Engineer: The target is the auto-transporter adhesin head GIN domain-containing protein from Bacteroidota.

Target sequence: MRIKQQPLPARRIQFEGVHKNDSLLIGNFGDVEFIAKGSFDLSGMIYCVRSSVTFQVVGDGCITFHGSCRRLVIDYVKGNCVLDFSKLECKEAVCIAVKGKSEIILGPTKVVSRANIQDEAVLWYTNNPVFTNYSIAGAGRIEQLTRMVANAG

Starting minibinder: MKNLNIFFSYKGGKLSVYRSNDDVDEPLSEVEAKDLETAQYIFSGLKIGLAEEFGIPAPDAEEMYEKTKEKYGNEENDKKIEESLEILFKKLN

Predicted complex (target, then binder):
């Protein structure tokens, strides 16, 4: 019997080239690195409530995930991408480098511990998280999705 | 153990379970599921069973199981869960 005393490596899920899949299901107990490079339209569910899910995305397209994770890490995003996590619940969100014309839509989270938004990129947030560290450069923006979607007026 | 290193993926009508630290990307178990909703039910049962076996909470799987069992809980799908868990327990122990 092997004793699992060491931290387990993150599972890497990689999409390179042209990919379309609307039925992904990512249910790790441990950490996940999600890598997309090229042209993509990827969506599905994340069930990683006790672990971190890290995104590294370069190119054109949309990535949409619902569900939950402990920590959502946007390691880097570049290009013309939309990462729609509006229905992905997490306890902490971290945006290391969001560049290009990319848009990140965060779902419910308690804390955004870092948000580095550059170029023409936009970070959209909901639920008034606590921002503990952020940096905006170029024409980058951090904006709240207005409550008008929930309160038609 | 803080994290059980198991990865679930659904593609091409198959729900696959991997040990994510393996060099070979052969799944530990594969289960046919006709659509994503069926896969979510089966996945939730598998994750719950693994969570109970290894003593790890899986509240997200418990929620999904409760949400999907009325429509997708049936003899065929439950048999798939049971058979896959038997295979997984054998390979993970």
């Amino acid at each position: 019997m092997r004793i699992k005393q060491q931290p387990l490596p993150a599972r890497r899920i990689q999409f390179e080239g042209v990919h379309k899949n609307d039925s992904l299901l990512i249910g790790n107990f441990g950490d996940v690195e999600f890598i997309a490079k090229g042209s993509f339209d990827l969506s599905g569910m994340i069930y990683c409530v006790r672990s971190s899910v890290t995104f590294q995305v370069v190119g054109d397209g949309c990535i949409t995930f619902h569900g939950s994770c402990r920590r959502l890490v946007i390691d880097y995003v570049k290009g013309n991408c939309v990462l729609d996590f509006s229905k992905l619940e997490c306890k902490e969100a971290v945006c290391i480098a969001v560049k290009g014309k990319s848009e990140i839509i965060l779902g419910p989270t308690k804390v955004v511990s870092r948000a580095n938004i550059q170029d023409e990129a936009v970070l959209w947030y909901t639920n008034n998280p606590v921002f503990t560290n952020y940096s905006i450069a170029g024409a980058g923006r951090i904006e709240q999705l207005t409550r008008m979607v929930a309160n038609a007026g | 153990m803080k994290n059980l290193n198991i990865f679930f993926s659904y593609k091409g009508g198959k729900l696959s379970v991997y040990r994510s630290n393996d060099d070979v990307d052969e799944p530990l178990s594969e289960v046919e599921a006709k659509d994503l909703e069926t896969a979510q039910y089966i996945f939730s049962g598998l994750k719950i069973g693994l969570a109970e076996e290894f003593g790890i909470p899986a509240p997200d799987a418990e929620e999904m199981y409760e949400k999907t069992k009325e429509k997708y809980g049936n003899e065929e799908n439950d048999k798939k869960i049971e058979e896959s868990l038997e295979i997984l327990f054998k390979k993970l122990n």

Analyst: All structures and binding effects here are computed predictions, not measurements.

Engineer: The binder's Tyr10 touches target Ser23, and its Phe43 rests on target Leu25, Gly27 and Tyr47. Should Tyr10→Trp + Phe43→Val be considered a gain-of-binding variant?

Analyst: No, it is predicted to lose a great deal of binding. No reliable bound arrangement emerges. Valine may leave a gap where the ring sat, though the larger tryptophan could also interfere.

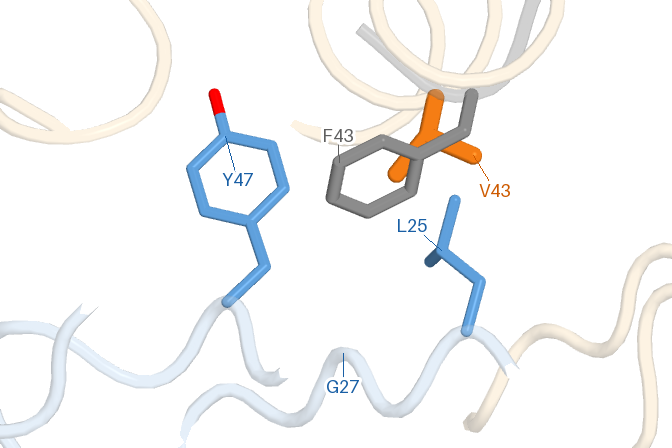
Phe43→Val is shown near target Leu25, Gly27 and Tyr47, with the old side chain gray, the new one orange and target residues blue. Each close-up shows one of several predicted models, with close polar atoms joined by dashes; the text counts only contacts that most of the models share.

Engineer: Binder Tyr10 meets target Ser23, while Asp60, on the second helix, touches target Tyr47 and Val49 and hydrogen-bonds to the backbone of Cys48 and Val49. True or false: Tyr10→Phe + Asp60→Glu would cost some binding.

Analyst: True, the predicted loss is large, and the binder's placement becomes uncertain. Glutamate keeps the charge but may overshoot those backbone partners. Losing the tyrosine hydroxyl could matter too.

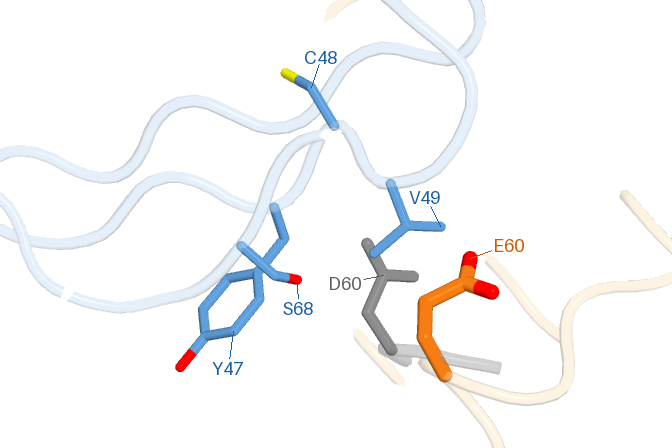
Asp60→Glu is shown with target Tyr47, Cys48, Val49 and Ser68.

Engineer: Binder loop residue Asn5 contacts target Leu8, and Gln40, on the first helix, hydrogen-bonds to target Tyr47. Would Asn5→Val + Gln40→Trp be a stronger or weaker candidate?

Analyst: Far weaker, the predictions suggest, with no convincing docking. A rigid indole probably cannot reproduce glutamine's hydrogen bond, but the effects of the two edits are not separable.

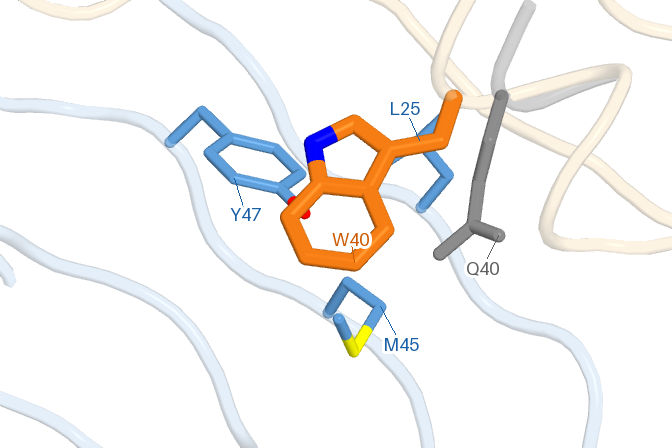
Gln40→Trp is shown with target Leu25, Met45 and Tyr47.

Engineer: Binder Phe43 covers target Leu25, Gly27 and Tyr47, and loop residue Ile56 leans on target Phe29. What would you expect from Phe43→Trp + Ile56→Met?

Analyst: Expect weaker binding. The new contacts are uncertain. Both positions stay hydrophobic, so shape may be the problem: tryptophan needs more room, and methionine is floppier than isoleucine.

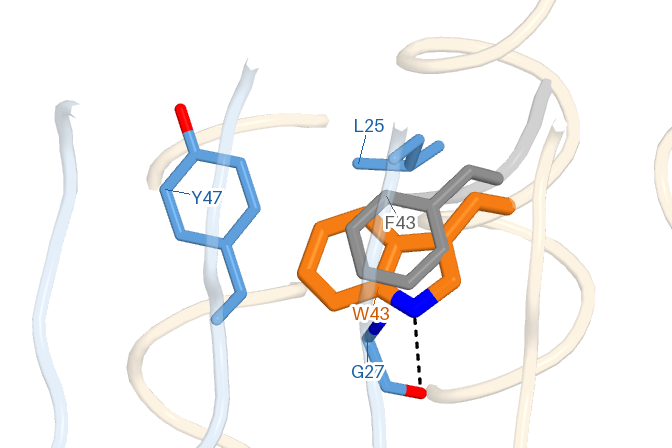
Phe43→Trp is shown with target Leu25, Gly27 and Tyr47.

Engineer: Arg19, on the binder's second strand, grazes target Arg11, and Ala39, on its first helix, grazes target Leu25. With Arg19→Pro + Ala39→Met, would the complex be more or less stable?

Analyst: Less stable, as modelled, and without a well-defined binding mode. Proline removes a backbone hydrogen-bond donor and may disturb the strand, while methionine may crowd the interface.

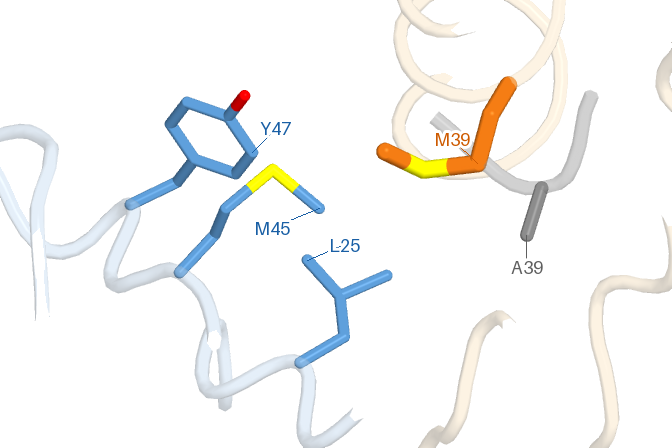
Ala39→Met is shown with target Leu25, Met45 and Tyr47.

Engineer: Binder loop residue Asp25 has no lasting target contact, while Leu36, on the first helix, lies against target Ser23 and Leu25. Does Asp25→Glu + Leu36→Lys gain binding?

Analyst: No, it loses predicted binding, and the binder cannot be placed reliably. Putting a charge beside the target's leucine is a plausible cause, though neither edit appears alone.

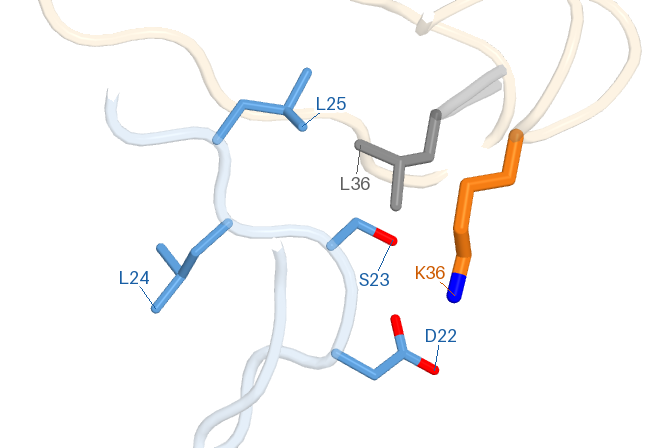
Leu36→Lys is shown with target Asp22, Ser23, Leu24 and Leu25.

Engineer: Phe8, on the binder's first strand, lies over target Gly27, and binder Ala39 just reaches target Leu25. True or false: Phe8→Leu + Ala39→Glu would cost binding.

Analyst: True, the computed loss is severe and leaves no trustworthy arrangement. Leucine may cover the flat surface at glycine less well than a ring, and glutamate may be poorly solvated beside target Leu25.

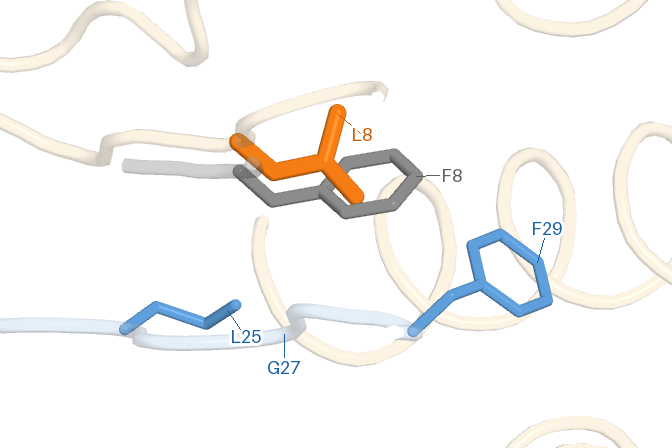
Phe8→Leu is overlaid on the earlier design's pose, with target Leu25, Gly27 and Phe29.

Engineer: Binder Phe7, on the first strand, contacts target Arg11, Ile13 and Asn28, and Met64, on the second helix, contacts target Tyr47. Is Phe7→Val + Met64→Leu a stronger or weaker candidate?

Analyst: Stronger, by prediction, so it becomes the working design. Val7 keeps target Arg11 and Asn28, and Leu64 keeps target Tyr47. Binder Tyr10 and Gln40 now also touch target Leu25, with Tyr10 adding a backbone hydrogen bond to it. Valine's preference for strands may improve the pairing, or leucine may seat the helix better.

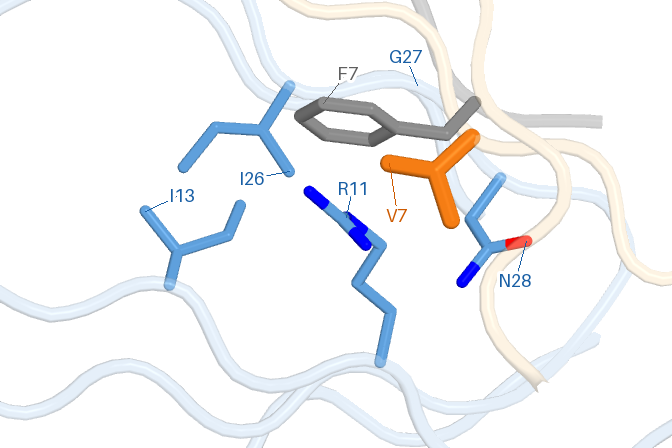
Phe7→Val is shown with target Arg11, Ile13, Ile26, Gly27 and Asn28.

Engineer: On the binder's first helix, Lys47 lies against target Phe29 and hydrogen-bonds to the backbone of target Tyr47, while Phe54 makes no consistent target contact. What would you expect from Lys47→Tyr + Phe54→Gln?

Analyst: Expect much weaker binding than the working design. The docking is unresolved. Tyrosine probably cannot mimic lysine's slender stem and hydrogen-bonding tip, and losing Phe54 might loosen the binder's own fold.

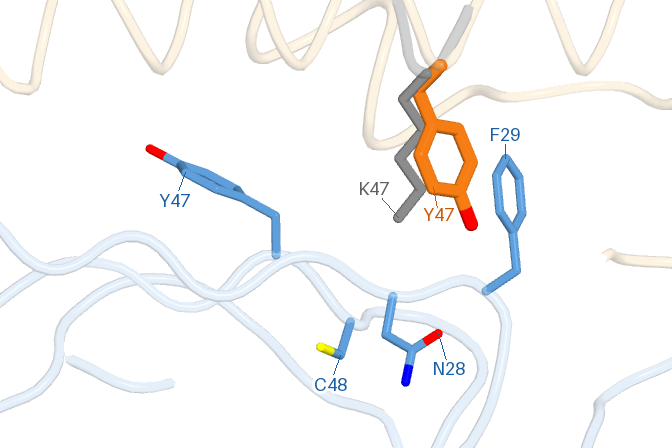
Binder Lys47→Tyr is overlaid on the earlier design's pose, with target Asn28, Phe29, Tyr47 and Cys48.

Engineer: Binder Phe43 sits on target Leu25, Gly27 and Tyr47, and Asp60 bonds to the target backbone at Cys48 and Val49. Would Phe43→Glu + Asp60→Ala make the complex more or less stable?

Analyst: Far less stable in the prediction, with no credible bound position. The pair likely puts a charge on a largely nonpolar patch while also removing the carboxylate that holds the target loop.

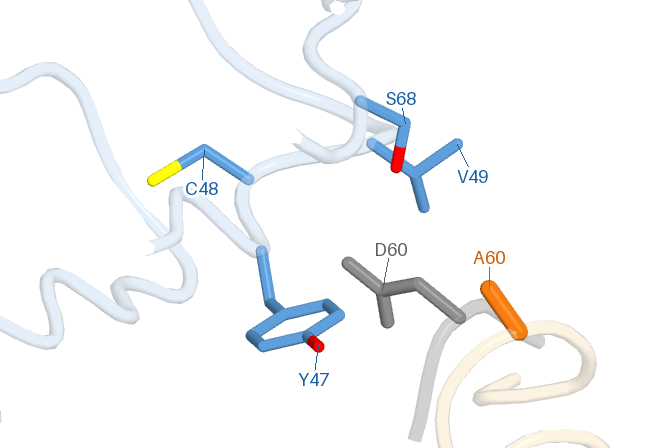
Asp60→Ala is overlaid on the earlier design's pose, with target Tyr47, Cys48, Val49 and Ser68.

Engineer: Binder Phe8 pairs its backbone with target Gly27 and touches both that residue and Phe29. Binder loop residue Ala58 skims the same Phe29. Should Phe8→Glu + Ala58→Glu count as a gain of binding?

Analyst: No, predicted binding falls sharply, and the new contacts cannot be assigned. Carboxylates near target Phe29 would probably give up water for little in return, and the binder loses an aromatic contact.

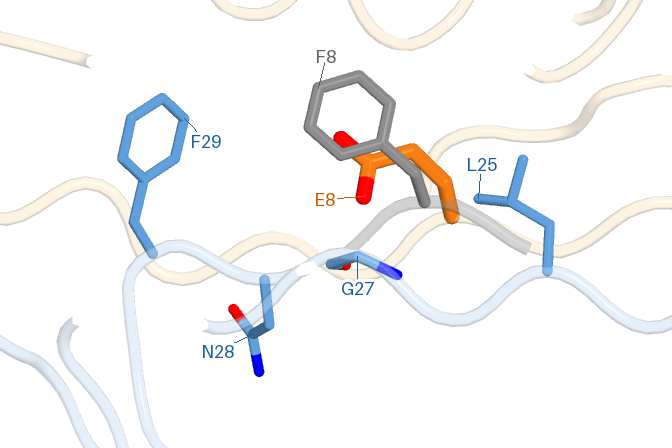
Phe8→Glu is overlaid on the earlier design's pose, with target Leu25, Gly27, Asn28 and Phe29.

Engineer: On the binder's first strand, Val7 touches target Arg11 and Asn28, and Ser9 brushes target Leu25. True or false: Val7→Arg + Ser9→Leu would cost binding.

Analyst: False; the predicted gain is large, and both edits enter the working design. Arg7 touches target Arg11, Ile13 and Asn28, despite sharing Arg11's charge. Leu9 lightly contacts target Ile13, Leu24, Leu25 and Ile26. Binder Lys11 gains contact with target Leu24, while binder Tyr18 eases off target Arg11. The added nonpolar coverage may outweigh any repulsion.

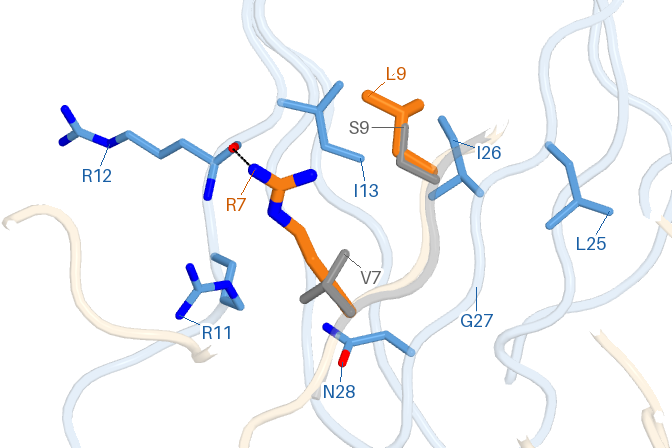
Val7→Arg + Ser9→Leu is shown with target residues including Arg11, Ile13, Leu25, Ile26 and Asn28.

Engineer: Binder Ile6, on the first strand, rests against target Phe29 and pairs with its backbone. Tyr18, on the second, grazes target Arg11. Would Ile6→Glu + Tyr18→Phe be stronger or weaker?

Analyst: Neither; it is predicted to be about equivalent, so the working design stays. Glu6 loses the packing but keeps the backbone hydrogen bond, and Phe18 has no persistent target contact. Position 6 may contribute mainly through its backbone.

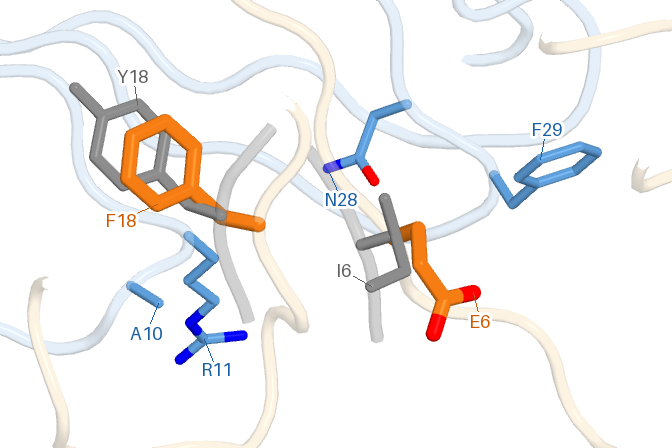
Ile6→Glu + Tyr18→Phe is shown with target Ala10, Arg11, Asn28 and Phe29.

Engineer: Binder loop residue Asp22 just reaches target Arg12, and binder Gln40 touches target Leu25 while hydrogen-bonding to target Tyr47. What would you expect from Asp22→Glu + Gln40→Trp?

Analyst: Expect far weaker binding, with no dependable docking. Both variants carrying Trp40 fare badly with different companion edits, which suggests this site suits a slimmer, polar side chain.

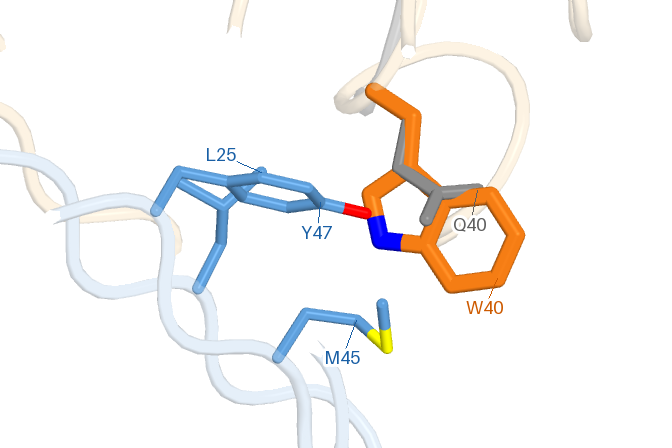
Gln40→Trp is shown beside target Leu25, Met45 and Tyr47.

Engineer: Binder Tyr10 touches target Ser23 and Leu25 and pairs with the latter's backbone. Binder Phe43 covers target Leu25, Gly27 and Tyr47. With Tyr10→Asn + Phe43→Tyr, is the complex more or less stable?

Analyst: Much less stable, as computed. Asn10 keeps its Leu25 contacts and hydrogen-bonds to the backbone of target Ser23, and Tyr43 adds a bond to that of target Tyr47. However, binder Arg7, Pro59 and Asp60 lose packing against target Arg11, Val49 and Tyr47, respectively. The new bonds may not repay the cost of burying polar groups and disturbing the fit.

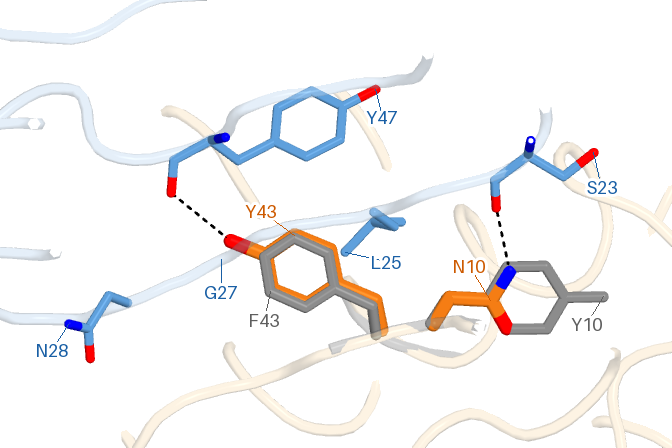
Tyr10→Asn + Phe43→Tyr is shown with target Ser23, Leu25, Gly27, Asn28 and Tyr47.

Engineer: Binder Arg19 skims target Arg11, and binder Asp60 touches target Tyr47 and Val49 while bonding to the backbone of Cys48 and Val49. Is Arg19→His + Asp60→Leu a gain-of-binding variant?

Analyst: No, it shows a large predicted loss. His19 makes no sustained contact, and Leu60 keeps the packing without the hydrogen bonds. Binder Ala51 and Ile56 come away from target Phe29, and Pro59 from target Val49. The aspartate's bonds probably help hold this whole region in place.

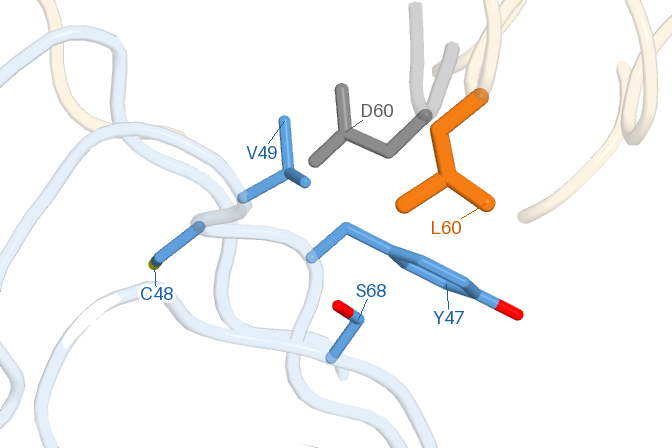
Asp60→Leu is shown with target Tyr47, Cys48, Val49 and Ser68.

Engineer: Binder Leu9 brushes target Ile13 and Leu24 through Ile26, and binder Phe43 rests on target Leu25, Gly27 and Tyr47. True or false: Leu9→Ser + Phe43→Leu would cost binding.

Analyst: True, modelled binding drops steeply, and the bound arrangement is unclear. Both edits shrink a nonpolar side chain, so either may leave the target strand poorly covered.

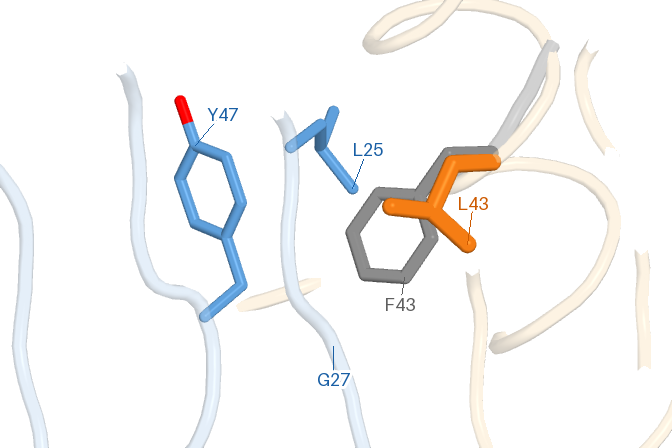
Phe43→Leu is overlaid on the earlier design's pose, with target Leu25, Gly27 and Tyr47.

Engineer: Binder Arg7 touches target Ile13, Asn28 and the like-charged Arg11. Binder Phe8 contacts target Gly27 and Phe29, pairing with the glycine's backbone. Would Arg7→Val + Phe8→Tyr be stronger or weaker?

Analyst: Stronger, by prediction, and it becomes the working design. Val7 touches only target Arg11, and Tyr8 keeps the old ring's contacts and the backbone bond. Relief of charge repulsion is a plausible reason; the contacts do not reveal whether the hydroxyl helps.

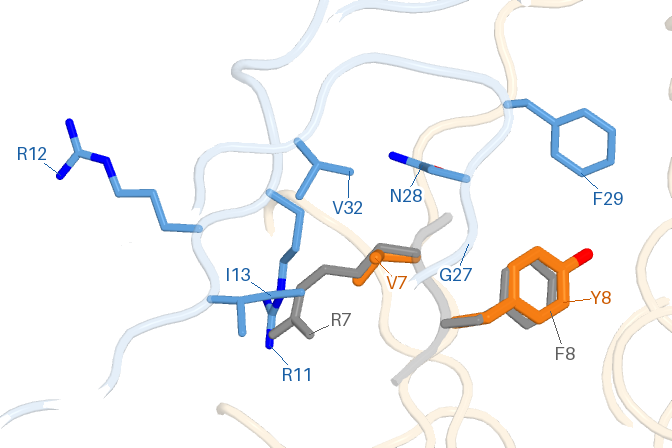
Arg7→Val + Phe8→Tyr is shown with target residues including Arg11, Ile13, Gly27, Asn28 and Phe29.

Engineer: Which design ranks best overall?

Analyst: The one carrying Phe7→Val + Phe8→Tyr + Ser9→Leu + Met64→Leu. It is predicted to bind far better than the start, with a confidently modelled interface.

Its sequence: MKNLNIVYLYKGGKLSVYRSNDDVDEPLSEVEAKDLETAQYIFSGLKIGLAEEFGIPAPDAEELYEKTKEKYGNEENDKKIEESLEILFKKLN

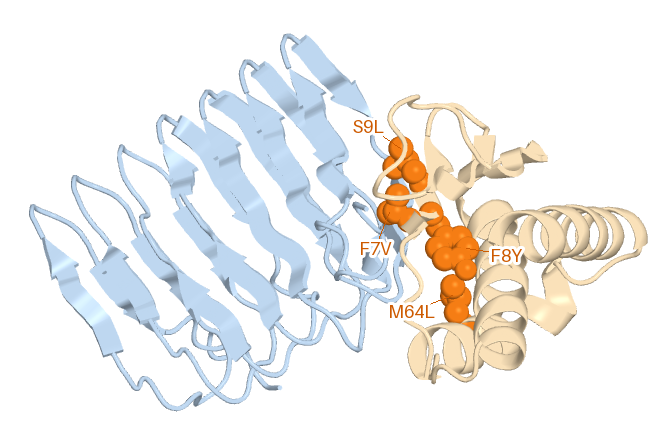
The final complex is shown with the target pale blue, the binder pale orange and side chains that differ from the start as orange spheres.

Engineer: What does this target want from a binder?

Analyst: The predictions favor a strand whose backbone pairs with target Gly27 and Leu25 through binder positions 8 and 10. They favor aromatic rings at both, tyrosine in the best design, with an uncharged valine at 7 beside target Arg11 and a hydrophobic leucine at 9 against target Ile13.

On the helices, they favor Leu36 against target Leu25, a plain phenyl ring at 43, and both a hydrogen-bonding Gln40 and a nonpolar Leu64 at target Tyr47. Binder Lys47 and the short carboxylate of Asp60 bond to the target backbone, while binder Leu4, Leu50, Ala51 and Ile56 surround target Phe29.

Because the edits come in pairs, these single-position preferences are inferences. Binder positions 6 and 18 look tolerant. The predictions argue against replacing Phe43, Lys47 or Asp60, even conservatively, and against tryptophan at 40, proline in the second strand, or new charges at 8, 36 and 39, where the binder meets the target's nonpolar surface.